# Antibody Fv design against a CIAO1 homolog

The target is the probable cytosolic iron-sulfur protein assembly protein CIAO1 homolog, isoform X1, from Acropora millepora.

Target sequence: MSGCLALLQTLKGHQDRIWSLSWNPSGTLLASCSGDKTIRVWGKEDDQWVCKTILEDGHQRTIRSVDWSPSGTCLASASFDATVCIWDNNSGEFESNATLEGHENEVKSVAWSPSGSLIATCGRDKSVWIWEVQEDNEYECASVLHSHSQDVKRVTWHPNKEILASCSYDDTIKFYKEDDDDWSCFDTLEGHEATVWAISFDSTGDKLGAS

Starting Fv (VH and VL, each numbered sequentially): VH: EVQLQESGPSLVKPSQTLSLTCSVTGDSIIDKNLSWIRKFPGNKLEYMGYIIGYRYTKYHPSLKSRISITRDTSKNQYYLQLNSVTTEDTATYYCARSRLYYWGQGTSVTVSS VL: DIVLTQSPATLSVTPGDSVSLSCRASQSVPKFFHWYQQKSHESPRLLIKYASELVSGIPSRFSGSGSGTDFTLSINSVETEDFGMYFCQQRRVGLHTFGGGTKLEIK

Co-folded model of the target and the binder:
């Protein structure tokens, strides 16, 4: 059995395509998001994965991306309705406590920074947005970056530094950092096929080339 | 070197609209932000609002009904429009960038009949 | 509304003195707290960000401390170029406010 994968369980319940999955930091909960406009949170009971809760009524269209905060207490969801919802579990149940508005079209990806101090979003309006996480469920837009010439598919954070990567249908990967409270693109990788750049930073945080 | 310069009328009559321009040199504004701040007689500073990117704006709640912040990337300029001014809007107006890291020189506006 | 109350309103000192300027918030503002200097006929200049981070190019005689509701700007051995107005600022979404200022003047 060394090196073999085995199917453990099939999780059913969503009424449309599932677009994204995210594990909480402890690996005990799995979040899924779907074209049915819901997020489902799955957890283990009696050695079996079950749907613990369904997050609904936060979005009016497909939820394309979901991500756990590094503390594991919040979820962020990105939707084709041009919004991002923040769901927190401080009351023992997940509640939609904030909606991030500003994107002019479908939001395709959301990612919390490793420190939890920032959220990145991107989508069909060809922009990358950086949101500052504040106290009391408040969020402030810190930057809007228009470096890409086509839809931005995904954003991901460097594991150890506040460096953001984005990838787009323009066949580029772009990297962003902050200097003097200004975010800017400082590097671009070209010539990669769309599917190749899904590779994350390695554990040391070195920039990945085409694999 | 990035520089910010405010310009506009020094005198505006009550009930009229105050229109100010912030001209930016040394960098493109396309991916940048800008804030408007004013300093009243007596040295009180008031944060008025900001714009990020093309049209993401936030305004001080007391001004929300009469303020507008816009930009024109082809001219590398930002604009402040404040409707229905009164003598209480007499102030020095500043534009500032990067979360108030870089400030313009300021422009004095008097609202008087 | 978060109100920032600066004290004293005016501080008269001789060059070489060390001083502390106080800013008190009406409610907690844990990390989005900043200090500015404005000299006569100049625009404001950021000195300290996030309560205690000295901005690049600002002399090391300036320092900031405090958290929650009580914040202090300290100037060790005031120089003649330090005279002017000092403002504290907090920035939370939709509630950005400034203190009323402290005037630092020659005795």
């Amino acid at each position: 059995m060394s090196g073999c994968l085995a199917l453990l369980q099939t999780l059913k319940g969503h009424q449309d395509r599932i677009w994204s999955l995210s594990w909480n930091p402890s690996g005990t909960l799995l979040a899924s998001c779907s074209g049915d406009k819901t997020i489902r949170v799955w957890g283990k009971e009696d050695d079996q994965w079950v749907c613990k809760t369904i997050l609904e009524d936060g979005h009016q269209r497909t939820i394309r991306s979901v991500d756990w905060s590094p503390s594991g207490t919040c979820l962020a969801s990105a939707s084709f309705d041009a919004t991002v919802c923040i769901w927190d579990n401080n009351s023992g149940e997940f509640e939609s406590n904030a909606t991030l508005e500003g994107h002019e079209n479908e939001v395709k990806s959301v990612a919390w920074s490793p420190s939890g101090s920032l959220i990145a979003t991107c989508g069909r309006d060809k922009s990358v947005w950086i949101w500052e996480v504040q106290e009391d469920n408040e969020y402030e837009c810190a930057s809007v970056l228009h470096s890409h010439s086509q839809d931005v598919k995904r954003v991901t954070w460097h594991p150890n530094k506040e460096i953001l990567a984005s990838c787009s249908y323009d066949d580029t990967i772009k990297f962003y950092k902050e200097d003097d409270d200004d975010w800017s693109c400082f590097d671009t990788l070209e010539g990669h096929e769309a599917t190749v750049w899904a590779i994350s930073f390695d554990s040391t945080g070195d920039k990945l080339g085409a694999s | 070197e990035v520089q910010l310069q405010e310009s506009g009328p020094s005198l505006v009559k009550p009930s009229q609209t105050l229109s100010l321009t912030c001209s930016v040199t040394g960098d493109s504004i396309i991916d940048k932000n800008l804030s408007w701040i004013r300093k009243f007689p007596g040295n009180k500073l008031e944060y008025m609002g900001y714009i990020i990117g093309y049209r993401y704006t936030k305004y001080h709640p007391s001004l929300k009904s009469r303020i507008s912040i816009t930009r024109d990337t082809s001219k590398n300029q930002y604009y402040l429009q404040l409707n229905s001014v009164t003598t209480e809007d007499t102030a020095t107006y500043y534009c500032a960038r990067s979360r108030l890291y870089y400030w313009g020189q300021g422009t004095s506006v008097t609202v008087s009949s | 509304d978060i109100v920032l109350t600066q004290s004293p309103a005016t501080l008269s000192v001789t060059p070489g003195d060390s001083v502390s300027l106080s800013c008190r918030a009406s409610q907690s503002v844990p990390k989005f707290f900043h200090w500015y200097q404005q000299k006569s006929h100049e625009s404001p200049r950021l000195l300290i960000k996030y309560a205690s981070e000295l901005v690049s190019g600002i002399p090391s005689r300036f320092s900031g401390s405090g958290s929650g509701t009580d914040f202090t700007l300290s100037i060790n051995s005031v120089e003649t170029e330090d005279f002017g107005m000092y403002f504290c600022q907090q920035r939370r979404v939709g509630l950005h406010t400034f203190g009323g200022g402290t005037k630092l003047e020659i005795k």

All structures and binding outcomes here are computed predictions, not measurements.

## Round 1: VH Y101R

VH Y101, in CDR-H3, packs against target D180. The Y101R variant is predicted to perform better than the starting design and becomes the running best. Arginine keeps that packing and adds salt bridges to target D180 and D181. Matching this acidic loop's charge probably outweighs the loss of the VH R55 bridge to target E104.

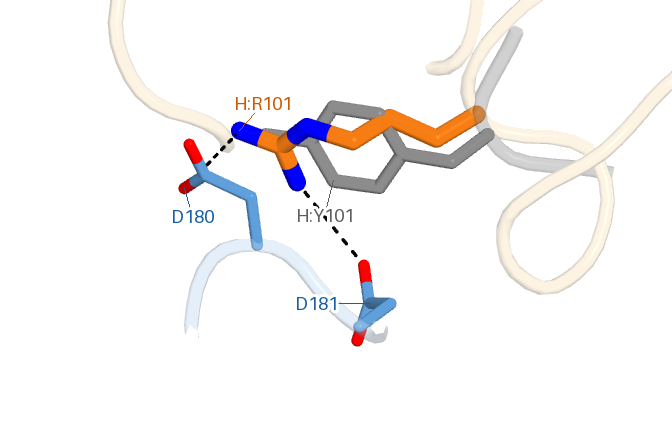
VH Y101R beside target D180 and D181, with the old side chain gray, the new one orange and target residues blue. Only one of the repeated predictions is pictured each time, with dashes for its possible hydrogen bonds; the text follows the consensus of the predictions, so the two can differ.

## Round 2: VH Y50F and Y56N

In CDR-H2, VH Y50 rests on target E140, and VH Y56 on target E101, W129 and W131. Together the mutations sharply reduce predicted binding. No reliable pose emerges, and the lost hydroxyl at 50 cannot be separated from the lost ring at 56.

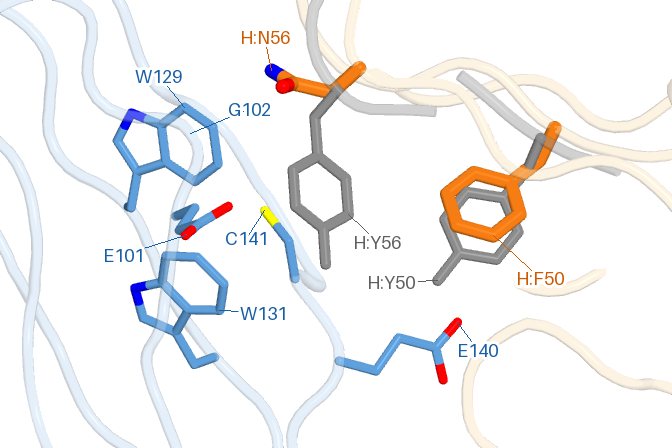
VH Y50F and Y56N with target E101, W129, W131 and E140.

## Round 3: VH Y54R and VL P30G

VH Y54 (CDR-H2) packs against target E104, while VL P30 (CDR-L1) grazes target E135. The expected effect on affinity is beneficial, and both mutations enter the running best. VH R54 and R55 now form salt bridges with E104, and VL G30 stays peripheral. VL Y50 gains packing on target E132, though VL R91 loses its bridges. Charge pairing is a plausible cause, but neither mutation is tested alone.

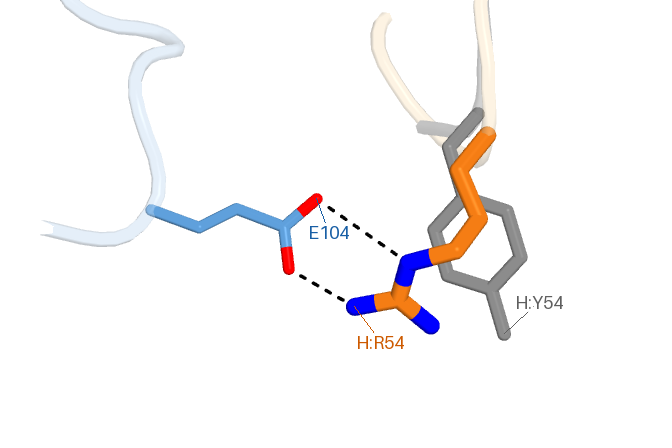
VH Y54R beside target E104.

## Round 4: VL Y50F

VL Y50, in CDR-L2, packs against and hydrogen-bonds to target E132. The variant's predicted affinity decreases steeply. Phenylalanine hardly reaches E132, and VH Y50 loses its hydrogen bond to target E140. The hydroxyl appears to anchor this ring to the carboxylate.

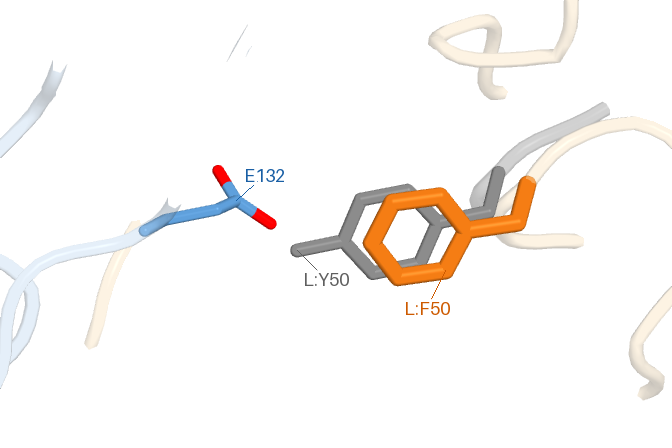
VL Y50F beside target E132.

## Round 5: VH G53V and VL K31M

VH G53 (CDR-H2) only brushes target V144, as VL K31 (CDR-L1) does target E135. Introduced together, the mutations impair modelled binding. Valine packs against target W129 and V144, but methionine finds no stable partner, VH I52 leaves target S143, and VH R54 loses its salt bridge. Either crowding in CDR-H2 or the removed positive charge could be responsible.

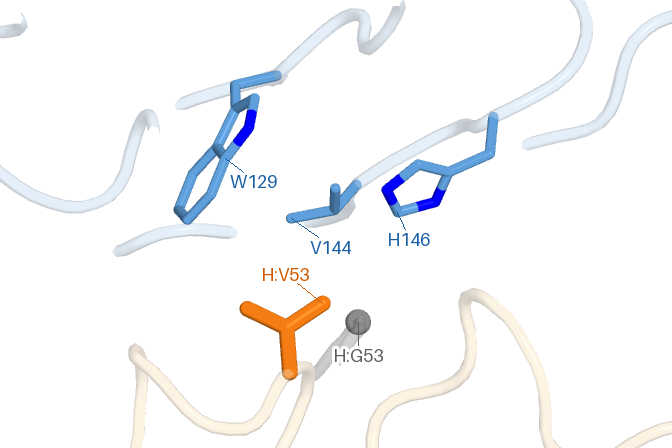
VH G53V with target W129, V144 and H146.

## Round 6: VH I52N and S98A

VH I52 (CDR-H2) lies against target strand residues C141, S143 and V144, and VH S98 (CDR-H3) hydrogen-bonds to target D182. Relative to the running best, the pair seems to strongly disfavor predicted complex formation. The complex cannot be modelled with confidence. Asparagine puts a polar group on a largely nonpolar patch and alanine removes a hydroxyl, so either may contribute.

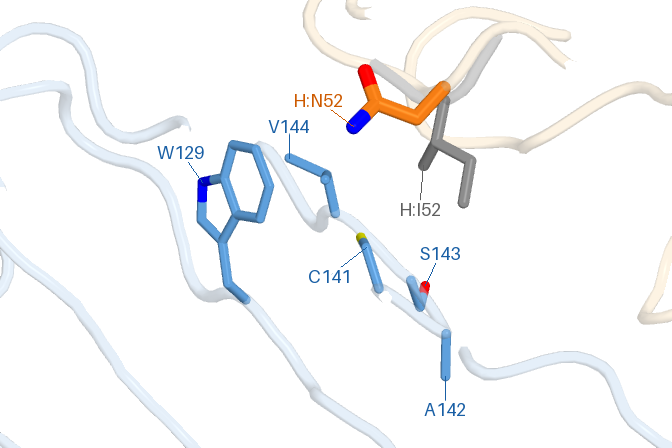
VH I52N with target W129 and C141 through V144.

## Round 7: VH I52P

Here only VH I52, with its contacts to target C141, S143 and V144, is replaced. The variant is predicted to perform far worse than the running best. It yields no dependable pose. Proline restricts the backbone and lacks an amide hydrogen, so it may distort CDR-H2.

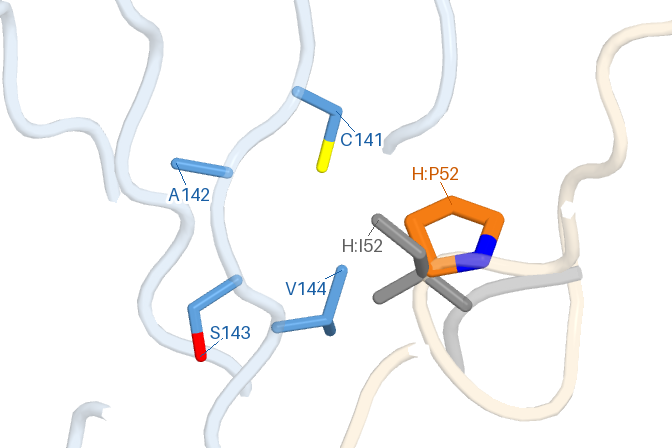
VH I52P with target C141 through V144.

## Round 8: VH D31E and R101K

VH D31 (CDR-H1) packs against target V144 and L145, and VH R101 pairs with target D180 and D181. These charge-preserving mutations greatly reduce computed binding. Glutamate trades V144 for hydrogen bonds to target H146 and S147, lysine bridges only D180, and VH R99 loses its bridge to target E140. Side-chain length and shape seem to matter, though the two effects cannot be separated.

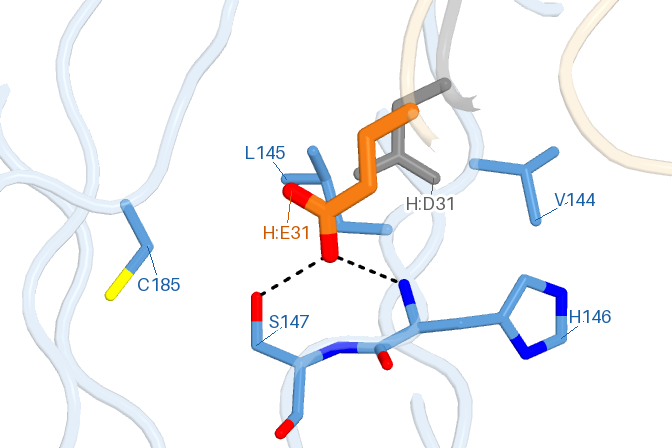
VH D31E with target V144 through S147.

## Round 9: VH Y56L and VL Y50F

VH Y56 now sits against target G102, W129 and C141, and VL Y50 hydrogen-bonds to target E132. The expected effect on affinity is severely detrimental. No trustworthy pose results. VL Y50F is already very costly in round 4, so this says little about leucine.

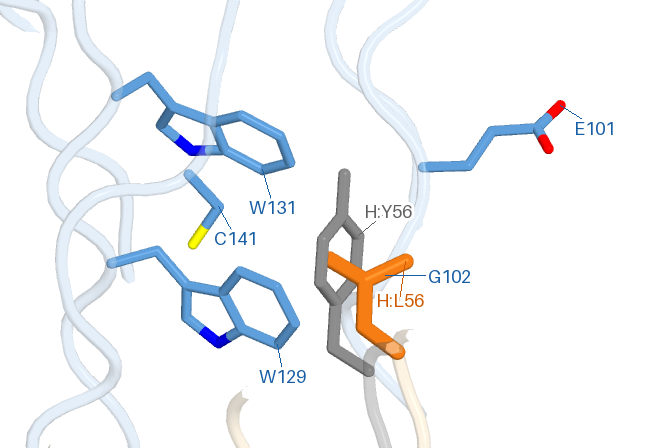
VH Y56L with target G102, W129, W131 and C141.

## Round 10: VH I52N and R55L

VH I52 packs along the target's C141–V144 strand, and VH R55 (CDR-H2) forms a salt bridge with target E104. Predicted affinity decreases drastically. The binder's placement is uncertain. Both I52N variants fare badly, which casts suspicion on asparagine, but each also removes another interaction.

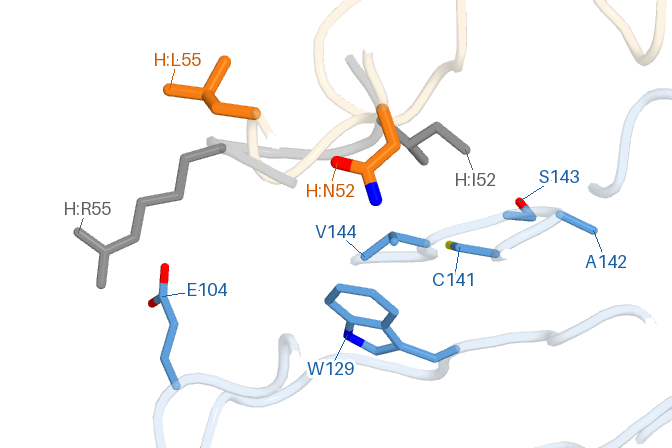
VH I52N and R55L with target E104, W129 and C141 through V144.

## Round 11: VH Y56A

This mutation trims away the VH ring that meets target G102, W129 and C141. It impairs modelled binding, though less than the paired mutations at this position. Alanine retains only W129, and VH Y50 loses its hydrogen bond to target E140. New polar contacts from VH D31, N33 and K58 apparently cannot replace the ring's broad surface.

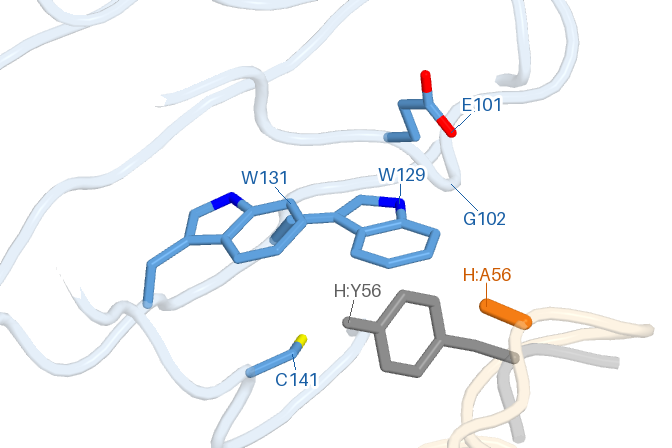
VH Y56A with target G102, W129, W131 and C141.

## Round 12: VL G30K

VL G30 makes only glancing contact with target E135. In the predictions, G30K seems to heavily disfavor complex formation. Lysine packs against E135 and forms a salt bridge, but VL F32 leaves target E132 and VH Y50 loses its bond to target E140. Gaining this peripheral pair may shift the binder away from more useful contacts.

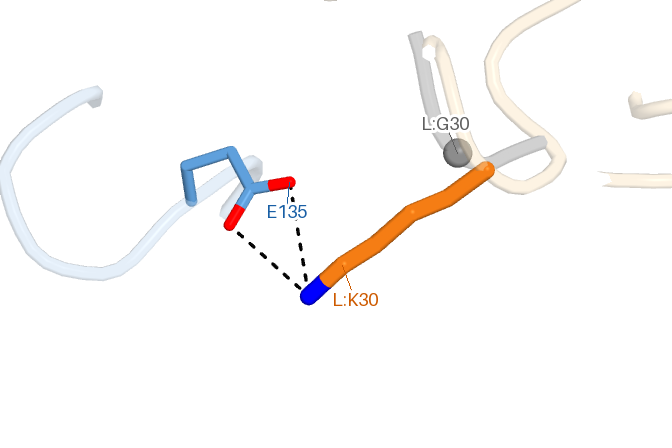
VL G30K beside target E135.

## Round 13: VH Y56D and VL G30A

VH Y56 covers target G102, W129 and C141, while VL G30 skims target E135. The variant is predicted to perform much worse than the running best. No convincing pose is found. Aspartate removes the ring and brings negative charge near target E101, a plausible penalty, but alanine's share is unknown.

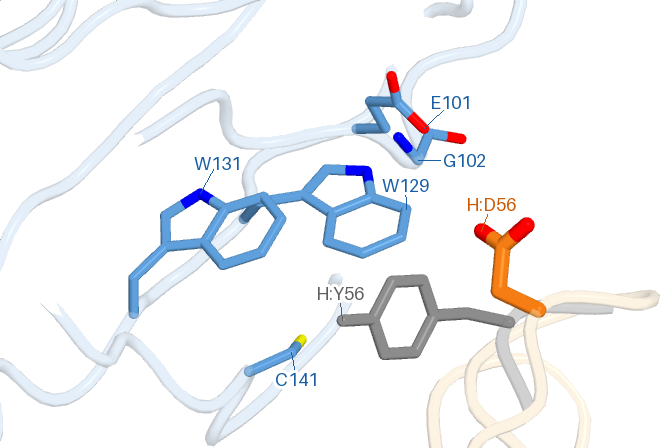
VH Y56D with target E101, G102, W129, W131 and C141.

## Round 14: VH I52V

Valine takes one carbon off VH I52, which touches target C141, S143 and V144. The mutation improves predicted binding and joins the running best. All three contacts remain, VH D31 gains hydrogen bonds to target S143 and V144, and VH N33 gains one to the C141 backbone. The smaller branched side chain may let CDR-H1 settle closer. The VH Y50 bond to target E140 is lost here too, so it is evidently dispensable.

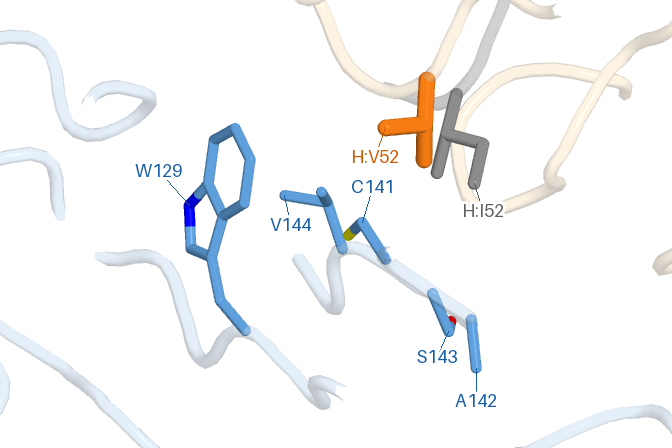
VH I52V with target W129 and C141 through V144.

## Round 15: VL G94S

VL G94, in CDR-L3, hydrogen-bonds through its backbone to target Q134. No effect on affinity is expected, and glycine stays. Serine's backbone bonds to target E138 instead, while VH K58 loses its salt bridge to that residue. The exchange appears roughly even.

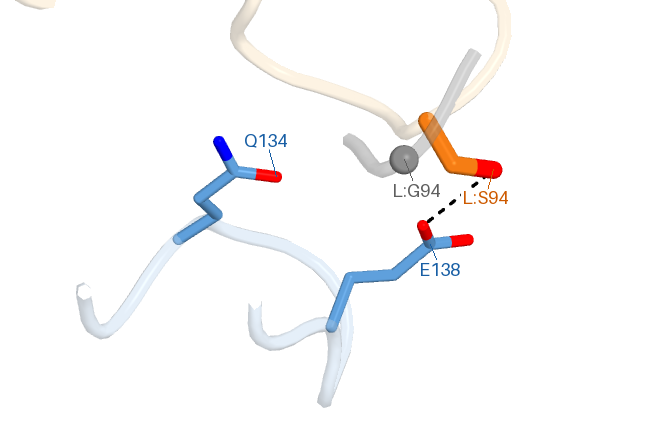
VL G94S with target Q134 and E138.

## Round 16: VH R99N

VH R99, in CDR-H3, packs against target E132, E140 and A142 and forms salt bridges with both glutamates. Predicted affinity decreases markedly. Asparagine only grazes target E140, E178 and D181, and VL F32 slips off E132. It probably lacks both the reach and the charge to span the two carboxylates.

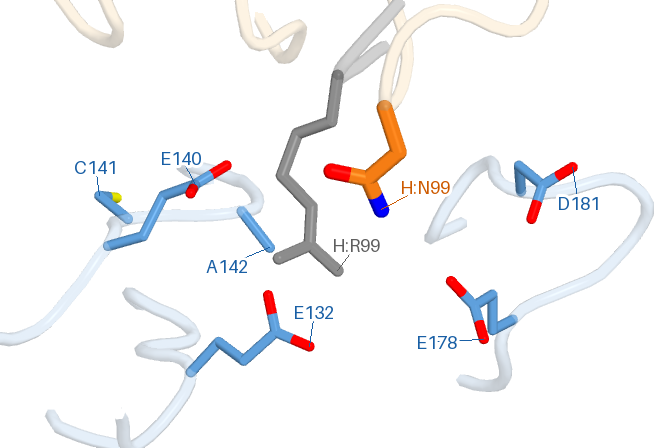
VH R99N with target E132, E140, A142, E178 and D181.

## Final design

The overall best comes from round 14 and carries VH I52V, Y54R and Y101R with VL P30G. It is predicted to bind far better than the start, with a confidently modelled interface.

Final sequence: VH: EVQLQESGPSLVKPSQTLSLTCSVTGDSIIDKNLSWIRKFPGNKLEYMGYIVGRRYTKYHPSLKSRISITRDTSKNQYYLQLNSVTTEDTATYYCARSRLRYWGQGTSVTVSS VL: DIVLTQSPATLSVTPGDSVSLSCRASQSVGKFFHWYQQKSHESPRLLIKYASELVSGIPSRFSGSGSGTDFTLSINSVETEDFGMYFCQQRRVGLHTFGGGTKLEIK

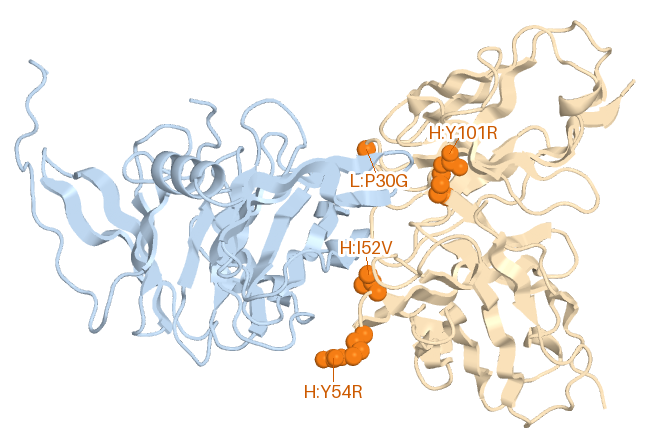
The final complex, with the target pale blue, the binder pale orange and side chains that differ from the start as orange spheres.

## What the target wants

The predictions favor well-placed positive charge against this acidic surface: arginine at VH 99 for target E132 and E140, and at VH 101 for the D180–D181 loop. Arginine at VH 54, facing target E104, is also favored, though it is tested only alongside VL P30G. In the final model, VH K32, R97 and S98 engage target D182, VL K49 pairs with D181, and VL R92 with E135 and D136.

They also favor valine at VH 52 against the target's C141–V144 strand, tyrosine at VH 56 over target W129, and the VL Y50 hydroxyl for target E132.

The models argue against proline, and probably asparagine, at VH 52, against shrinking VH 56 or 99, and against lysine at VL 30. An added salt bridge or packing contact can still come with weaker predicted binding when other contacts give way.